# Side-chain recognition between a nanobody and a YacP-like NYN domain

The site on this bacterial YacP-like NYN domain protein posed a problem of mixed chemistry. Acidic, basic and hydrophobic side chains lay close together on helices and an adjoining loop, so a binder had to cover nonpolar surface without stranding the charges beside it.

Target sequence: MVKYIVDGHNTINSIPDYIYILEKNYPNCLERIIDDCENYSLKKKIKIHLIFDGNQPFQIPQTNKDLNIFFSGNQKDADTIIIEKAKSMKNAIIITNDKDLRRQIVSFGCKYLSPDEFYDLIISKNKKTSKSNELNAKKTGLSIQEAHWWKKEMLKEINKKEKK

Starting nanobody: QVQLVESVGGLVQPGDSLRLSCAASGPSKRPYYMAWFRQVPGKEREFVSHISSAGFIKYADSVEGRFTISRDSAKRTVYLQMNTLAPEDTAAYYCAASDRFVEEPSSLGNWDSWGQGTLVTVSS

Predicted structure:
Amino acid sequence: MVKYIVDGHNTINSIPDYIYILEKNYPNCLERIIDDCENYSLKKKIKIHLIFDGNQPFQIPQTNKDLNIFFSGNQKDADTIIIEKAKSMKNAIIITNDKDLRRQIVSFGCKYLSPDEFYDLIISKNKKTSKSNELNAKKTGLSIQEAHWWKKEMLKEINKKEKK
Amino acid sequence: QVQLVESVGGLVQPGDSLRLSCAASGPSKRPYYMAWFRQVPGKEREFVSHISSAGFIKYADSVEGRFTISRDSAKRTVYLQMNTLAPEDTAAYYCAASDRFVEEPSSLGNWDSWGQGTLVTVSS
């Protein structure tokens, strides 16, 4: 049972974090929102339909049966696909800021959330910084004594191979 | 915080293949992003490959075409298939994970959790 139907480009254009990536690299922005939806779908064990305008711009892996991604192509727009799905999936929540789309889907008995409300649900707000992670990774690198141990282990493996 | 356990590495000859695995466990959720890094003594860890939750993949230039990253259907285990191994691939290989978007996968600071490492030796 589909829980969310997401107006993809409308959501991207409503969220500062997505807009920042979009301005640098459109493919990376699509990857980011797809990953965010994938992670949330897995976390909550829910089905999400993610709907984009236009043609699919690159190969998208679709190994998760709970996240379905749709591109409208040249013959339709995303709103048309969302309306069609809303008519058949009345328990789903539509994610969009588009007022006309909201009005239409409500007339079918569907509910909606804003992209901001949805983003707050799907994004973890953990506070660990990249500088702290980098320092930790550097601290766990090989020391001189670890390098000596590693070299010793390599020699053991070579000797075992020669005996066999 | 996720616990990461790499498979046992090995000693191989040039041209051989080897497959590494890394399993995520612990009380937290499945990692969103998983990656492989490697380190030669006296140098910093360097990026090898990563796979996102949705299956988007990136490789370091030095391994592209030879190494393949993949993930099991439960998304708790990441694999690294290493083909056409050369002496320069000799390193300690580390699994890494992040619970948030990884904008620049080659940056060490983007990775929240690390495995203890596993040795891969390609004889010269």

All structures and binding outcomes here were computed predictions, and none was measured. Numbering runs sequentially along each chain and follows no antibody scheme. Every replacement was made in the binder, on the best design so far, called the reference, and was carried forward only where stated.

Round 1. Y32L replaced a CDR1 tyrosine that rested on target N39, and K58Y a CDR2 lysine that grazed target N28 and E31. Checked in silico, the pair looked like a severe downgrade. No reliable pose emerged. Losing the ring or the charge near E31 could have been responsible, but the two were not separated.

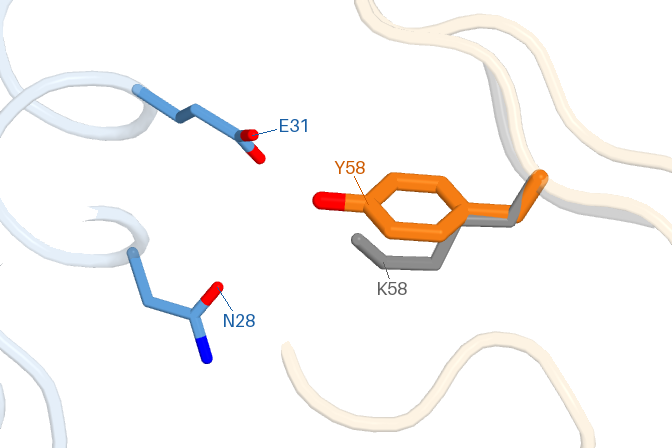
K58Y overlaid on the earlier pose near target N28 and E31, with the old side chain gray, the new one orange and target residues blue. Each close-up shows one of several predicted models, with close polar atoms joined by dashes; the text goes by what most predictions agree on, which may be fewer bonds.

Round 2. Y33R replaced a CDR1 tyrosine that packed against target D35 and hydrogen-bonded to it. The variant was predicted to fall far short of the reference. It could not be placed with confidence, which suggested that a nearby acid was not enough to make a long, positive side chain fit.

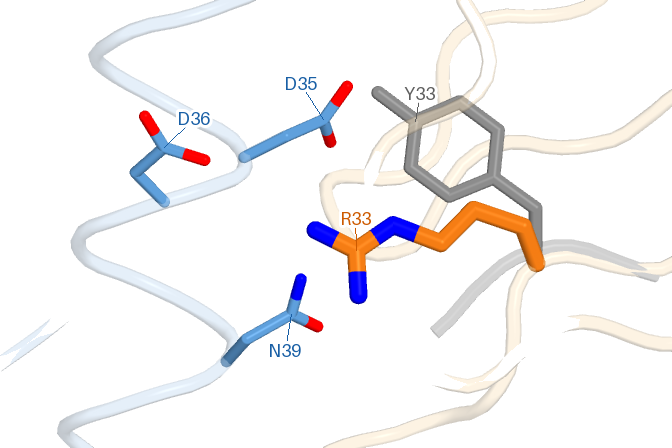
Y33R overlaid on the earlier pose near target D35, D36 and N39.

Round 3. F101W enlarged a CDR3 ring that lay against target I21 and R32. The predicted direction of binding was upward, and the variant became the reference. Tryptophan kept both contacts and reached target D35, which binder F56 ceased to touch. The broader indole probably covered this partly polar surface more fully.

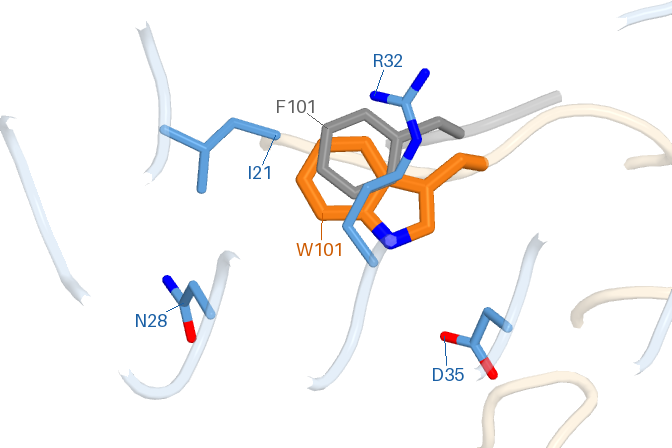
F101W with target I21, N28, R32 and D35.

Round 4. K29S and R30L removed positive charges from CDR1, where the lysine had no steady partner and the arginine only brushed target L42. Against the target, this form was predicted to perform better than the reference, and both replacements were kept. In a shifted pose, L30 packed against target N39, L42 and K43, and binder P31 also reached L42, while S29 remained free. Added nonpolar contact or reduced repulsion near K43 might have explained the joint gain.

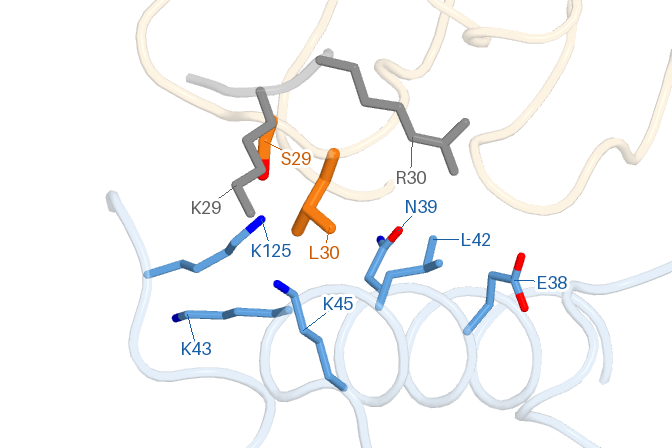
R30L and K29S near target N39, L42 and K43.

Round 5. L30R and W101F restored the original residues in place of the leucine on target N39, L42 and K43 and the tryptophan on target I21, R32 and D35. In silico, this looked like a downgrade. The pose moved, R30 scarcely reached L42, and F101 held only R32. Thinner packing at both positions was the likely cause.

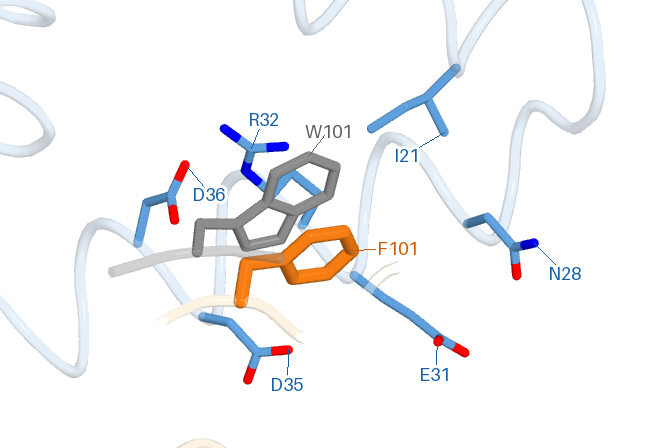
W101F near target I21, R32 and D35.

Round 6. S107R replaced a CDR3 serine that had no lasting target contact. The variant was predicted to roughly match the reference and was not retained. Arginine found no partner either. A shift in pose added hydrogen bonds from binder Q39, R45 and G109 to the target's C-terminal region, without evident benefit.

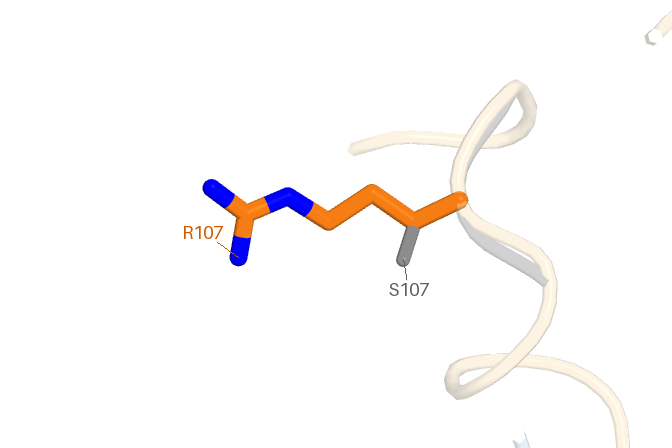
S107R, with the old binder overlaid on the new pose and no target residue close enough to draw.

Round 7. F56L replaced the CDR2 ring seated among target E31, I34, F58, I60 and P61, while S107N altered the unengaged serine. Predicted binding moved sharply downward. In the shifted pose, leucine lost target F58 and P61, and N107 made no steady contact. An underfilled hydrophobic patch was the more plausible cause, although F56L was not tested alone.

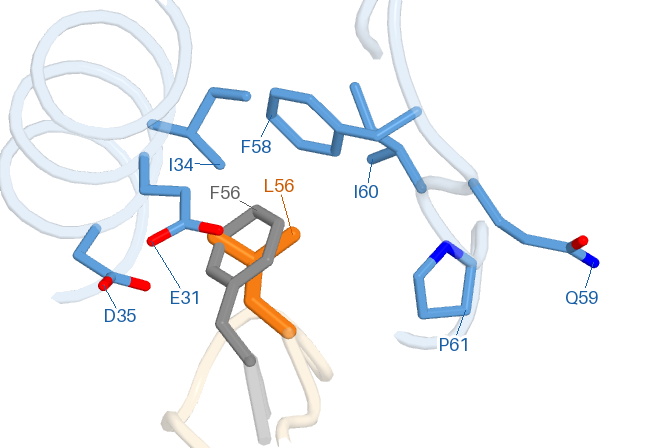
F56L near target E31, I34, F58, I60 and P61.

Round 8. S53Y replaced a small CDR2 residue that hydrogen-bonded to target N39. This form was predicted to perform far worse than the reference. Tyrosine packed on target D35 and N39 without that bond, the pose shifted, and binder L30 lost N39. The ring was probably too bulky for a position so near the helix.

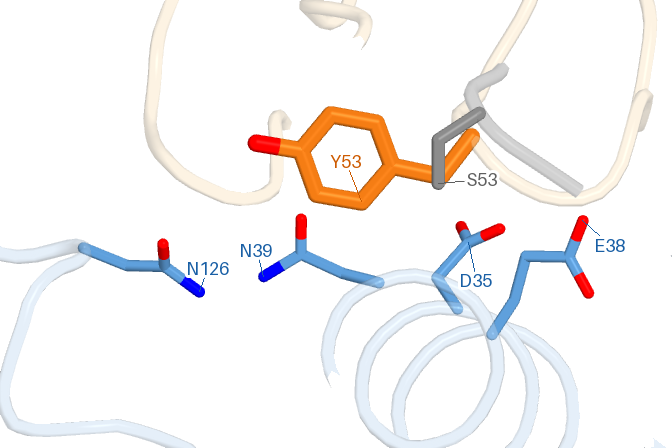
S53Y near target D35, E38 and N39.

Round 9. Y33L and F56L put leucine in place of the tyrosine on target D35 and the phenylalanine on the patch around target I34 and I60. The computed result was a severe downgrade. No dependable pose was found. F56L had now featured in two large losses, so little could be concluded about L33 itself.

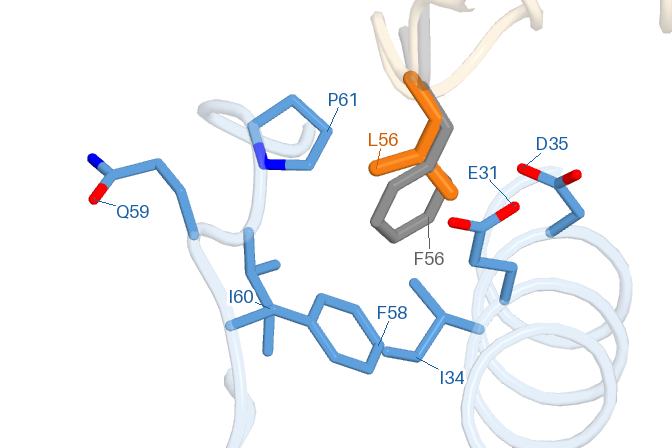
F56L overlaid on the earlier pose near target I34, F58, I60 and P61.

Round 10. G55S added a side chain to a CDR2 glycine that skimmed target P61, and N110S shortened a CDR3 residue with no steady contact. The pair was predicted to underperform the reference. S55 packed on P61 and S110 stayed free, while the pose moved and binder L30 lost target L42. The contacts gave no clear explanation, though the loop may have needed glycine's flexibility.

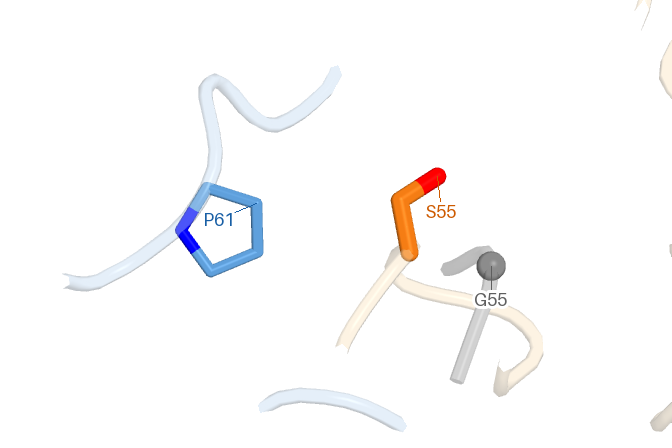
G55S beside target P61.

Round 11. Y33A trimmed the tyrosine lying on target D35. K58R replaced a lysine that by now hydrogen-bonded to target N28 and formed a salt bridge with target E31. Predicted binding rose, and the pair entered the reference. Arginine preserved both interactions, whereas alanine made no steady contact. As the pose shifted, binder Y32 gained packing on D35 and a bond to the backbone of target D36, although binder L30 and S53 lost contacts with target N39. Removing one ring may have let its neighbour settle, but arginine could equally have contributed.

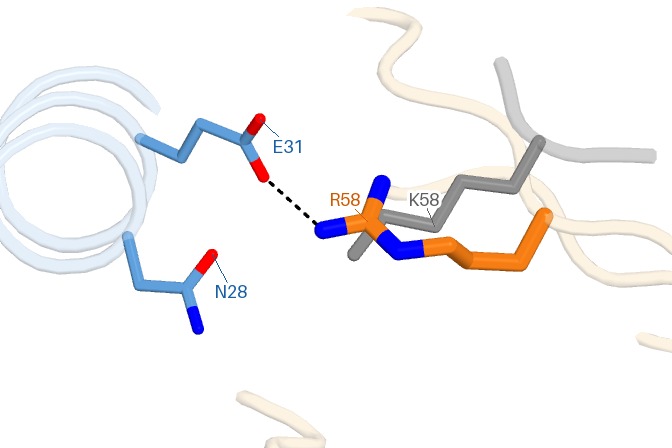
K58R with target N28 and E31.

Round 12. Y32A removed that neighbouring ring, which lay across target D35, D36 and N39 and hydrogen-bonded to both the side chain and backbone of D36. The alanine form was predicted to bind less well than the reference. It made only glancing contact with D35 and N39. This single replacement implied that the tyrosine's packing and hydrogen bonds were useful in this pose.

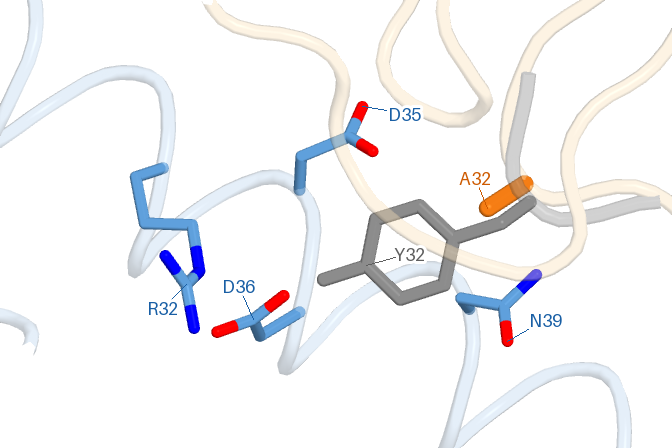
Y32A near target D35, D36 and N39.

Round 13. Y32E replaced the same tyrosine, and S53K a serine that touched target D35 and bonded to the backbone of target N39. In silico, the combination looked like a major downgrade. The pose shifted and E32 sat close to the like charge of D35, while K53 hydrogen-bonded to D35 and N39 and reached target L42. Repulsion and loss of the ring probably outweighed those contacts, though lysine's length may also have hurt.

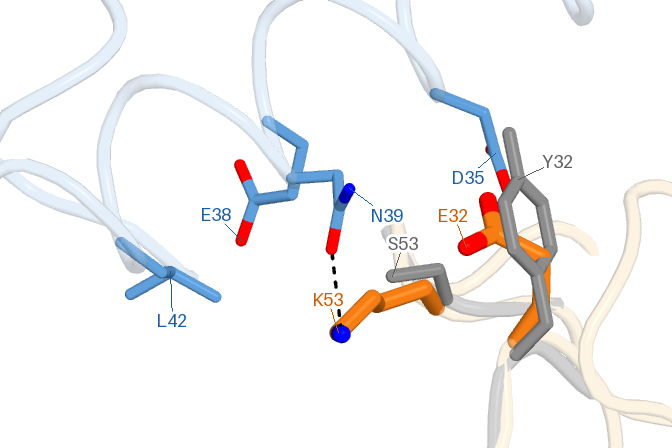
S53K and Y32E near target D35, E38, N39 and L42, with the old binder overlaid on the new pose.

Round 14. F56S removed the ring packed on target E31, I34, D35, F58, I60 and P61. D99Y replaced a CDR3 aspartate at the fringe of target S124 and N126. The pair stood far below the reference in predicted binding. No credible pose remained, consistent with a small polar residue leaving the hydrophobic patch uncovered, although the new tyrosine could have shared the blame.

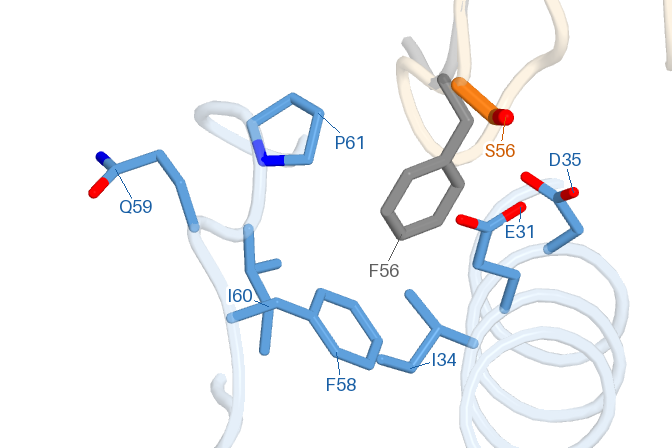
F56S overlaid on the earlier pose near target I34, F58, I60 and P61.

Round 15. F56W placed a larger aromatic group on the patch that phenylalanine had covered. The predicted direction of binding was downward. Tryptophan gained target Q59 in the loop but lost I34 and D35 on the helix. The site therefore appeared to select for shape as well as hydrophobicity.

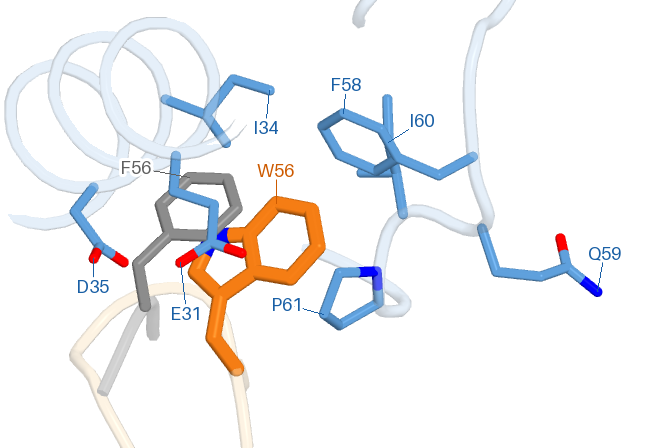
F56W near target I34, D35, F58, Q59, I60 and P61.

Round 16. S53V replaced the serine that lay on target D35 and N39 and bonded to the N39 backbone. This form was predicted to outperform the reference and took its place. Valine gave up the bond but packed on target D35, E38 and N39. A compact branched group probably fitted against the carbon portions of these polar side chains, where tyrosine had seemed too large.

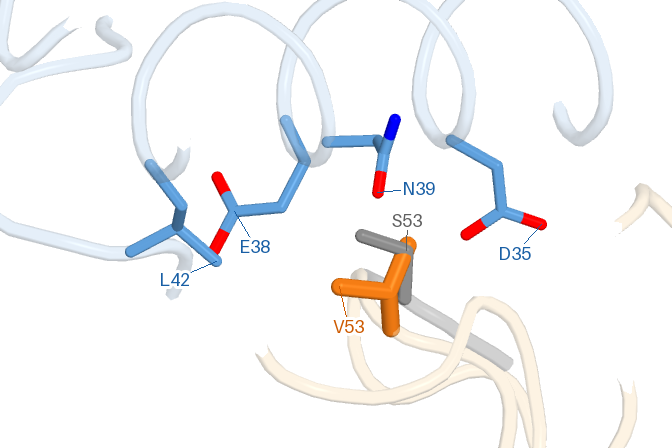
S53V with target D35, E38 and N39.

Round 17. V53S reversed that replacement, and W101F replaced a tryptophan that now packed on target I21, N28, R32 and D35 and hydrogen-bonded to D35. Computationally, the pair looked like a steep downgrade. Serine recovered its backbone bond but lost target E38, phenylalanine retained only R32, and binder E103 lost its salt bridge to target K24. The result agreed with the separate gains from valine and tryptophan.

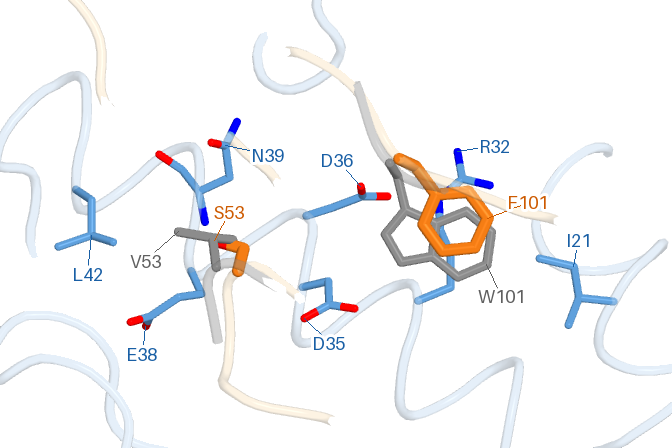
V53S and W101F near target I21, R32, D35, E38 and N39, with the old binder overlaid on the new pose.

The best design was that of round 16, carrying K29S, R30L, Y33A, S53V, K58R and F101W. It was predicted to bind far better than the starting nanobody, with a confidently modelled interface.

Final nanobody: QVQLVESVGGLVQPGDSLRLSCAASGPSSLPYAMAWFRQVPGKEREFVSHISVAGFIRYADSVEGRFTISRDSAKRTVYLQMNTLAPEDTAAYYCAASDRWVEEPSSLGNWDSWGQGTLVTVSS

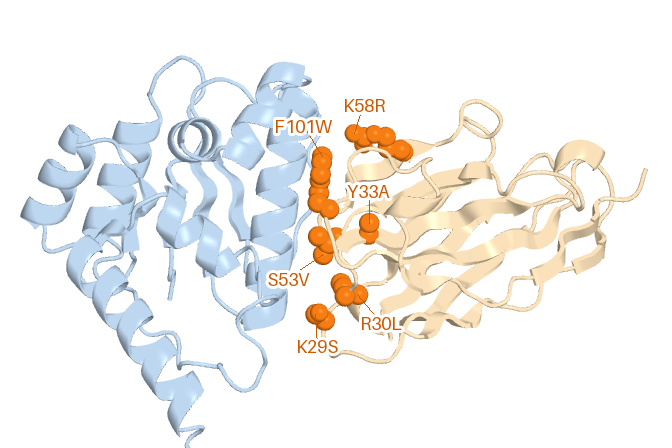
The final complex, with the target pale blue, the binder pale orange and side chains that differ from the start shown as orange spheres.

The predictions favored a binder that enclosed target D35 with aromatic and compact side chains. Binder position 56 suited phenylalanine, which spanned target I34 and the loop residues F58, I60 and P61. Position 101 suited tryptophan, which covered target I21 and R32 and bonded to D35. Tyrosine at 32 supplied packing and a bond to target D36, while valine at 53 fitted against target D35, E38 and N39.

Polar contacts completed the modelled interface. Binder S52 and the backbone of A54 bonded to target D35, binder R58 engaged target N28 and E31, and binder E103 paired with target K24. Uncharged residues at binder 29 and 30 were favored together, as was alanine at 33 alongside R58.

The predictions argued against resizing the ring at binder 56, shrinking those at 32 or 101, and placing arginine at 33 or a bulky ring at 53. Less certainly, they also disfavored an acid at binder 32, beside the target's aspartates.